# Mutating a minibinder against a starvation-inducible DNA-binding protein

The target is a starvation-inducible DNA-binding protein from Alphaproteobacteria.

Target sequence: MRNDNVMSETEAKSIAKGLARVLADTHRLYVKTHGFHWNVEGQRFRTLHLMFEEQYTDQWNALDTIAERIRALGHYAPSSYADFEELSSVEEERGVPGPWEMVRKLIHDNELVVRTMREIRPMIDDAGDDASGNILDDRLTEHEKQIWMMKSMLKDVENKDQVTSSVLNDLS

Starting binder: GDDDEEDEEELKELAAMYQALRRAKEELENSGFPPSKAEYYGKSIQKFIDAVAAEIRELLAES

This is the structural model for those sequences.
């Protein structure tokens, strides 16, 4: 008897392994973003401090969502730093970069998470795993928003001498 | 002094960020994002536009 409403054990295991990679990427991104929030230079970059807080809060909340889906597929979620090191494409940050380098690193790492999600999406679709697909859609919206906003912040940095007087006129 | 030079460089960076965020918000209408996503992104980016404007005004008040 065929059971068309039930994912095969092989499909569930493959999706759980893929989600484990997303979980590991998200955990490492969370730790890095939280650390950047602590260490970004003073009150003079309060905008970045606020943005990093929004990002790590979203990422922290996503950990449970992803891990609970892995559990619902019948598998244990990875939950150790050693597991995350093995699974993640996101590198740890061991220093304190300048504010704009923090932003550039976060752009890169958010793009890595998006890449991981895009790599696993076909197996989710092939299995008809709409619950996992919905999670990835929500995560893509958030990561794409953050990438878009951070790239926007950097767009005119190279031309800062030419824009300052126009901005000061706008704000006066 | 060294503080003045740092303040001038920081002001330039904040001004560039402010202008870039303003332009990005203005472009949302032509972005191709679905309307609910564009509204969500617009509220988010406006918060940061306001924050950087406040930072600039505070820096100017200190000088």
């Amino acid at each position: 008897m065929r059971n068309d409403n039930v994912m095969s054990e092989t499909e569930a295991k493959s999706i759980a392994k893929g989600l484990a990679r997303v979980l590991a990427d998200t955990h490492r991104l969370y730790v890095k973003t939280h650390g950047f929030h602590w260490n970004v230079e003073g009150q003079r970059f309060r905008t970045l401090h606020l943005m990093f807080e929004e990002q790590y809060t979203d990422q922290w909340n996503a950990l449970d969502t992803i891990a609970e889906r892995i559990r619902a597929l019948g598998h244990y979620a990875p939950s150790s730093y050693a597991d995350f090191e093995e699974l993640s494409s996101v590198e740890e940050e061991r220093g304190v970069p300048g504010p704009w380098e923090m932003v550039r690193k976060l752009i890169h790492d958010n793009e890595l998470v998006v890449r991981t999600m895009r790599e696993i999406r076909p197996m989710i679709d092939d299995a008809g795993d709409d619950a996992s697909g919905n999670i990835l859609d929500d995560r893509l919206t958030e990561h794409e928003k953050q990438i878009w906003m951070m790239k926007s912040m950097l767009k005119d940095v190279e031309n800062k001498d030419q824009v300052t007087s126009s901005v000061l006129n706008d704000l006066s | 002094g060294d503080d003045d030079e740092e303040d001038e460089e920081e002001l330039k960076e904040l001004a560039a960020m402010y202008q870039a965020l303003r332009r990005a918000k203005e472009e949302l209408e032509n972005s191709g994002f679905p309307p609910s996503k564009a509204e969500y992104y617009g509220k988010s980016i406006q918060k940061f536009i306001d924050a950087v404007a406040a930072e600039i005004r505070e820096l100017l008040a200190e000088s």

All structures here were modelled, and the effects on binding were predicted from those models rather than measured.

## A15M

A15M, in the binder's first helix, was predicted to be advantageous. Alanine had touched the target's Thr164 and Val167, while methionine reached Val163, Val167 and Leu168. A longer, flexible nonpolar side chain probably covered this hydrophobic patch better, although binder Leu11 lost its contacts with the region. This variant became the working design.

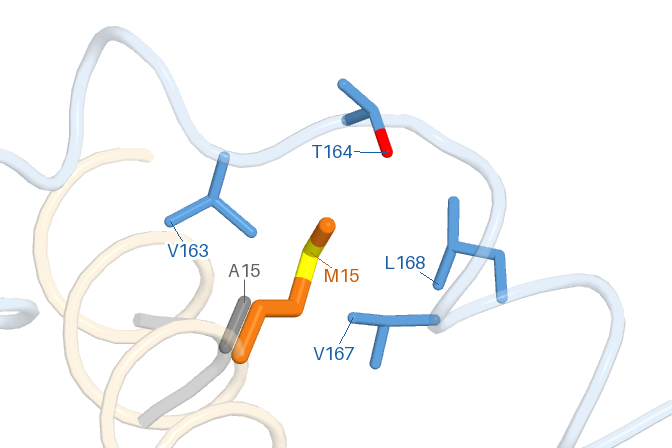
A15M beside the target's Val163, Thr164, Val167 and Leu168, with the old side chain gray, the new one orange and target residues blue. The close-ups each come from a single predicted structure, whose polar contacts are dashed; the discussion ignores those that don't recur across predictions.

## F48Y

In the second helix, F48Y was predicted to be neutral. Both rings lay against the target's Leu50, Met51, Glu54 and Met149. Tyrosine added a hydrogen bond to Glu54 but gave up contact with target Thr47, and these changes may have cancelled out. The working design kept phenylalanine.

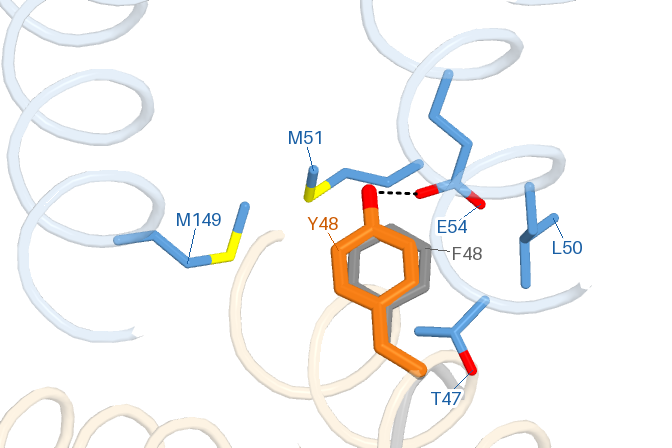
F48Y with the target's Thr47, Leu50, Met51, Glu54 and Met149.

## Y41W

The Y41W variant was less likely to bind, by the model. Tyr41, in the second helix, had rested against the target's Thr141 and Lys145 and hydrogen-bonded to Glu142. Tryptophan lay against Glu144, Lys145 and Trp148 instead. The larger ring apparently could not make up for the tyrosine's fit and hydroxyl, so it was dropped.

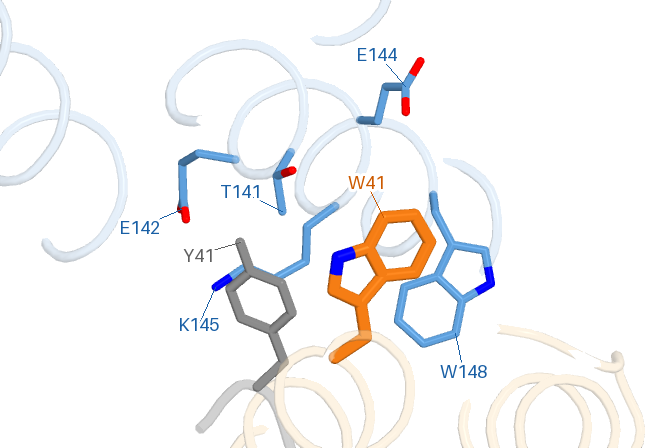
Y41W with the target's Thr141, Glu142, Glu144, Lys145 and Trp148.

## K47L

K47L was computed to be unfavorable. From the second helix, Lys47 had formed a salt bridge with the target's Glu54, whereas leucine found no lasting partner. A shorter, uncharged side chain has little to offer a carboxylate, which likely explained the result. Lysine stayed.

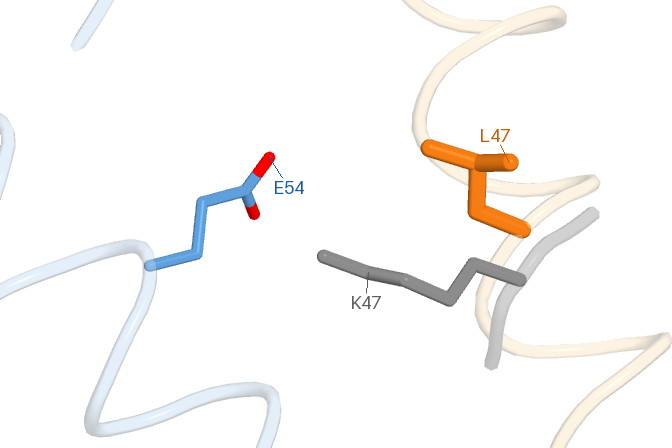
K47L with the target's Glu54.

## F33D

F33D, in the loop between the binder's helices, was predicted to weaken binding. The phenylalanine had leaned on the target's Thr141 and Lys145, and aspartate made no consistent contact, even with that lysine. The useful feature here seemed to be nonpolar bulk, and Phe33 was retained.

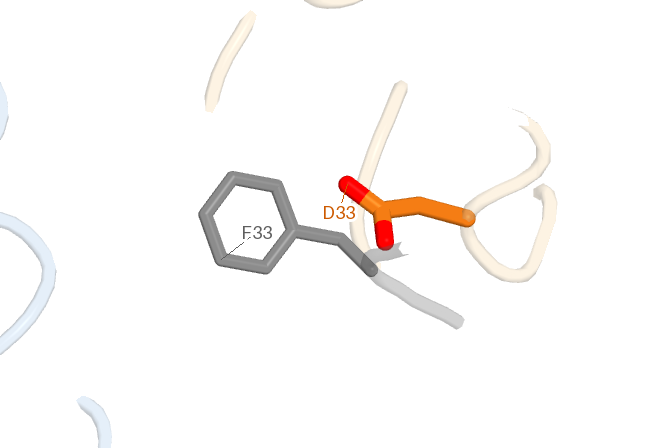
F33D, with the old binder laid onto the new pose and no target residue near enough to draw.

## R23K

The first-helix mutation R23K was predicted to be deleterious. Lysine preserved the salt bridge to the target's Asp156 but lost arginine's hydrogen bond to Ser152. Arginine's broad guanidinium group can serve neighboring partners at once, so charge alone was probably not enough. The working design was unchanged.

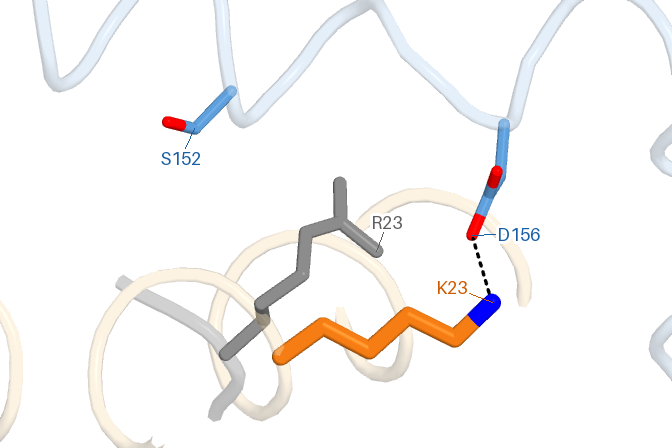
R23K with the target's Ser152 and Asp156.

## A51S

A51S was predicted to strengthen binding. Alanine at this second-helix position had already touched the target's Thr47, and serine kept that contact while adding a hydrogen bond to it. Binder Glu55 also gained a hydrogen bond to the Thr47 backbone. The small hydroxyl plausibly added polar bonding without crowding the site. Ser51 joined Met15 in the working design.

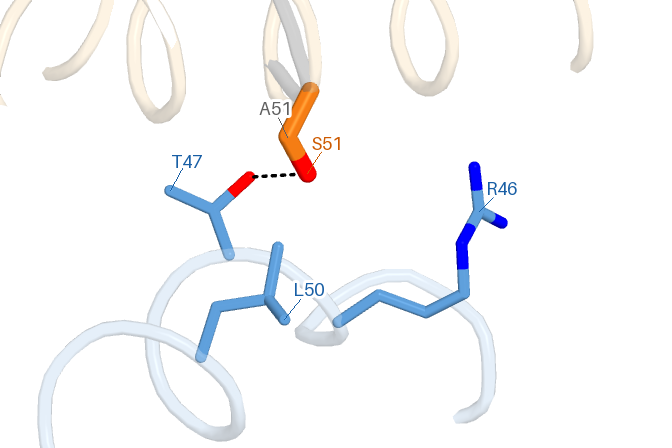
A51S with the target's Arg46, Thr47 and Leu50.

## Y40F

Y40F was computed to be strongly unfavorable. Tyr40, in the second helix, had only grazed the target's Glu54, while phenylalanine settled against Thr141 and Lys145. Elsewhere, binder Met17, Ala20 and Leu21 lost contact with target Leu48, Met153 and Met149, respectively. That rearrangement may have contributed, but the tyrosine's own contacts did not explain so large an effect. The mutation was discarded.

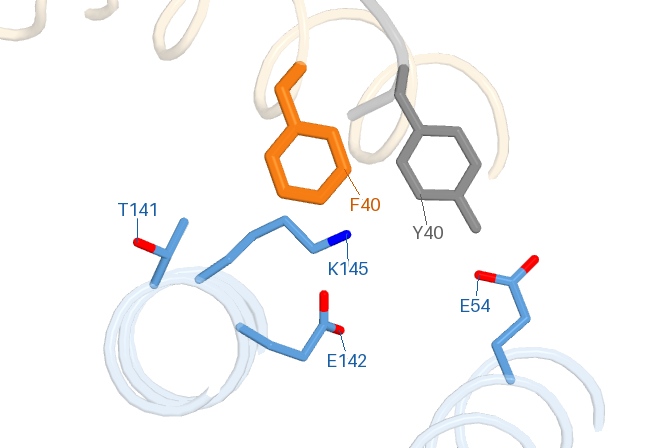
Y40F with the target's Glu54, Thr141, Glu142 and Lys145.

## E13F

Back in the first helix, E13F was predicted to be damaging. Glu13 had hydrogen-bonded to the target's Trp100 and formed a salt bridge with Lys160. Phenylalanine still touched both and also reached Val157, but it could make neither polar bond. The added nonpolar contact seemed a poor trade, and glutamate remained.

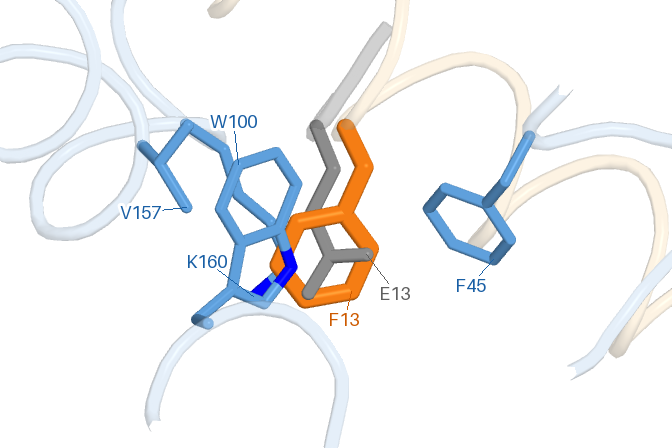
E13F with the target's Phe45, Trp100, Val157 and Lys160.

## Y41W alongside Ser51

Tried on the working design that now carried Ser51, Y41W was predicted to weaken binding greatly. Tryptophan again exchanged the target's Thr141 and Glu142 for Glu144 and Trp148, while staying on Lys145. Binder Tyr40 picked up hydrogen bonds to Glu142 and Lys145, apparently without compensating. Tyr41 was kept, having been favored in both backgrounds.

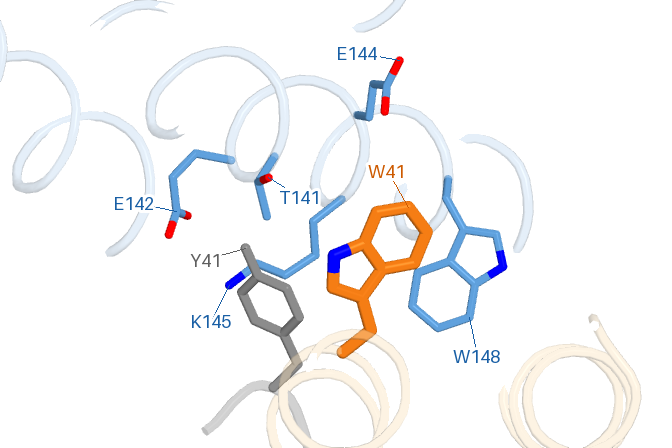
Y41W in the Ser51 background, with the target's Thr141, Glu142, Glu144, Lys145 and Trp148.

## I45L

With I45L, the binder was much less likely to bind, by the model. Ile45, in the second helix, had only brushed the target's Met149, and leucine made fuller contact with it. However, binder Arg23 lost its hydrogen bond to target Ser152, and binder Phe33 left target Thr141. Moving the side-chain branch may have disturbed how the helices sat, though the local contact did not account for the penalty. Isoleucine stayed.

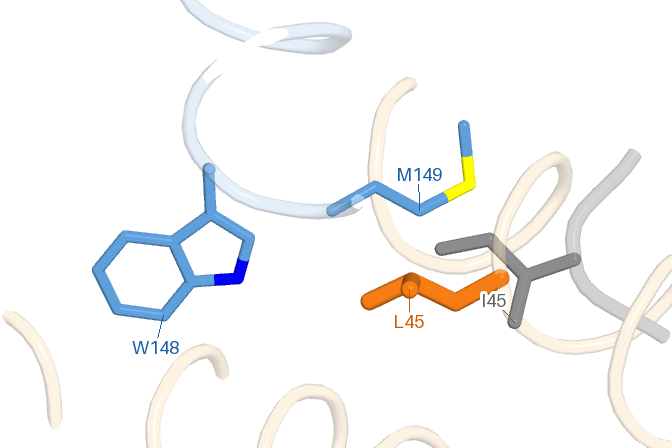
I45L with the target's Trp148 and Met149.

## A16V

A16V was predicted to be deleterious. Ala16, in the first helix, had nestled against the target's Asp156, Val157 and Lys160. Valine, although larger, lost the Val157 contact, and binder Ala20 came away from Asp156. The branched side chain probably fitted poorly where the helices approached closely, and it was not adopted.

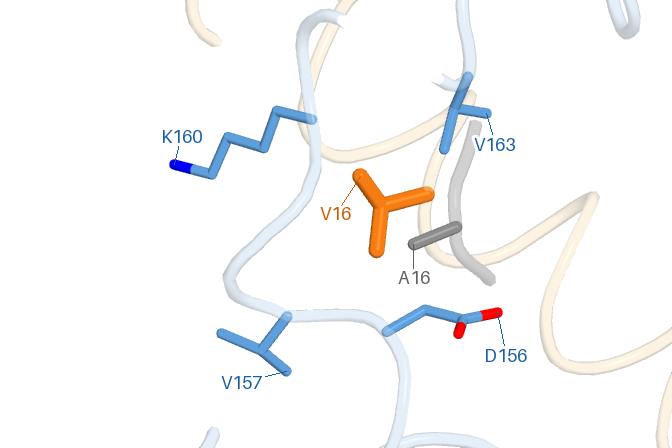
A16V with the target's Asp156, Val157, Lys160 and Val163.

## K12W

K12W was computed to be unfavorable. Lys12, in the first helix, had lain along the target's Lys160 and formed a salt bridge with Asp161. Tryptophan touched Val157 and Lys160 but gave up the charge pair, and neighboring binder Glu13 lost its hydrogen bond to target Trp100. Disruption of this polar cluster was the likely cost. The working design kept lysine.

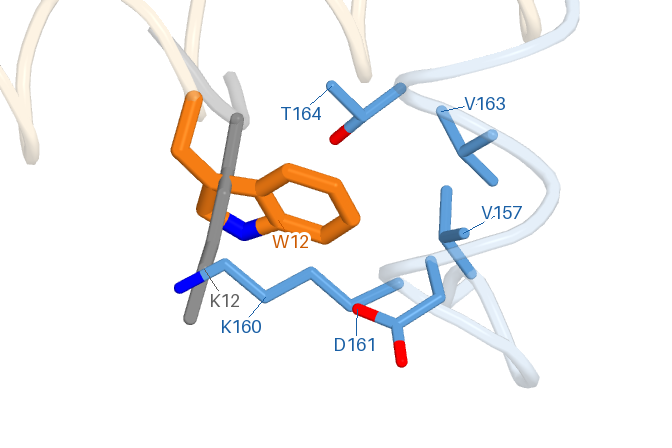
K12W with the target's Val157, Lys160, Asp161, Val163 and Thr164.

## E62Q

E62Q, near the end of the second helix, was predicted to be tolerated. Glutamate had formed a salt bridge with the target's Arg44, and glutamine made no persistent contact. The bridge may have mattered little because it was peripheral and binder Glu10 also paired with Arg44. With no clear gain, Glu62 remained.

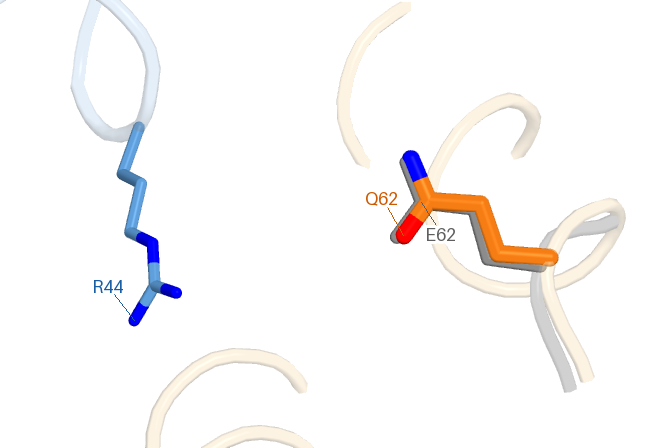
E62Q with the target's Arg44.

## A20F

A20F was predicted to be severely damaging. Ala20, in the first helix, had sat against the target's Met153 and Asp156. Phenylalanine additionally reached Met149 and Ser152, but the binder shifted, breaking the salt bridges from its Glu9 and Glu10 to target Lys160 and Arg44, respectively. The ring was probably too large for the original pose, so alanine was retained.

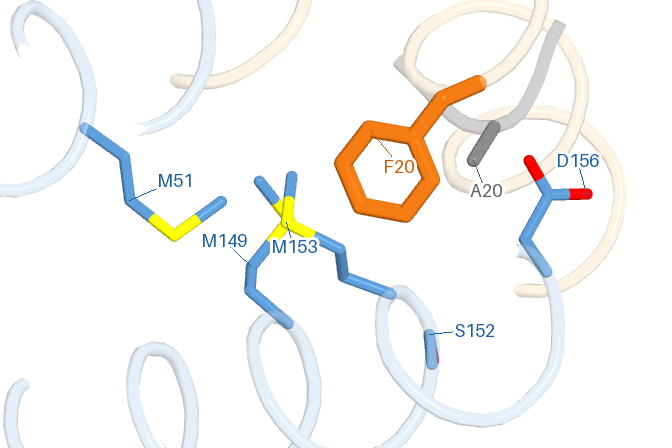
A20F with the target's Met51, Met149, Ser152, Met153 and Asp156.

## A16G

A16G was predicted to weaken binding. Alanine's contacts with the target's Asp156, Val157 and Lys160 dwindled to a faint touch on Asp156, and binder Glu13 lost its hold on target Trp100. Glycine also tends to destabilize helices. Together with the valine result, this suggested that a methyl group suited the space, and Ala16 stayed.

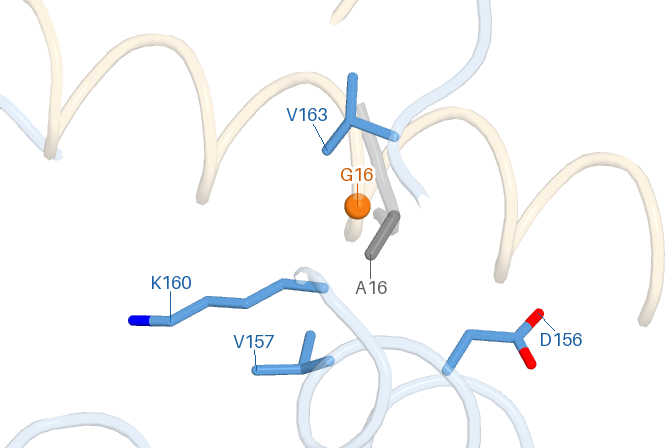
A16G with the target's Asp156, Val157, Lys160 and Val163.

## S51E

The S51E variant was less likely to bind, by the model. Glutamate touched the target's Arg46, Thr47 and Leu50 and formed a salt bridge with Arg46, but lost serine's hydrogen bond to Thr47. A short hydrogen-bonding group seemed to suit this spot better than a long charged one, so serine was kept.

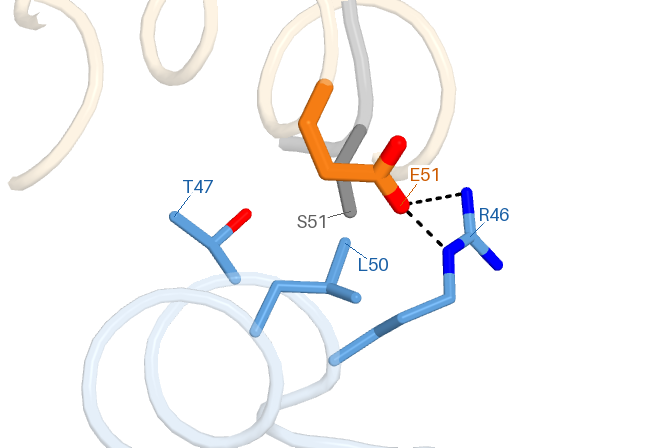
S51E with the target's Arg46, Thr47 and Leu50.

## The final design

The best design overall carried A15M and A51S and was predicted to bind far better than the starting binder, with a confidently modelled interface.

Final sequence: GDDDEEDEEELKELMAMYQALRRAKEELENSGFPPSKAEYYGKSIQKFIDSVAAEIRELLAES

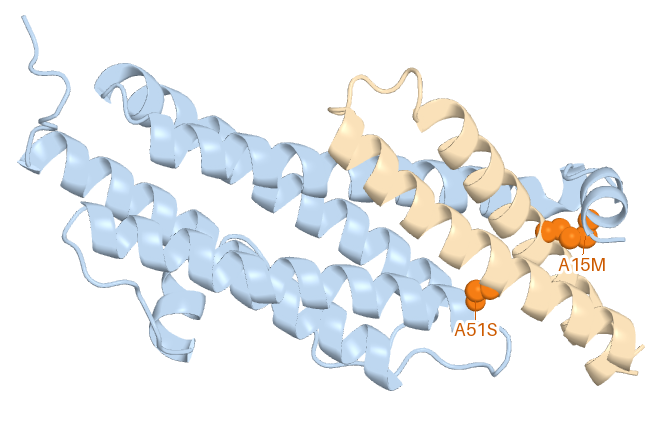
The final complex, with the target pale blue, the binder pale orange and the side chains that differ from the start as orange spheres.

## What this target wants from a binder

For nonpolar contact, the predictions favored methionine at binder position 15 over the target's Val163, Val167 and Leu168, and Phe33 against target Thr141 and Lys145. An aromatic ring at binder position 48 covered target Leu50, Met51 and Met149, with phenylalanine and tyrosine faring alike. Where the binder met the target helix bearing Met153 and Asp156, the predictions favored alanine at positions 16 and 20.

The favored polar pairs, binder residue first, were Lys12 with Asp161, Glu13 with Trp100 and Lys160, Arg23 with Ser152 and Asp156, Tyr41 with Glu142, Lys47 with Glu54, and Ser51 with Thr47. The charge on binder Glu62 appeared dispensable.

The predictions argued against adding bulk at binder positions 16, 20 and 41, using glycine at 16, placing an acid at 33 or 51, or trading the salt bridges at 12, 13 and 47 for hydrophobic side chains. They also favored leaving binder Tyr40 and Ile45 alone: both made little direct contact, yet conservative mutations at either carried large predicted penalties.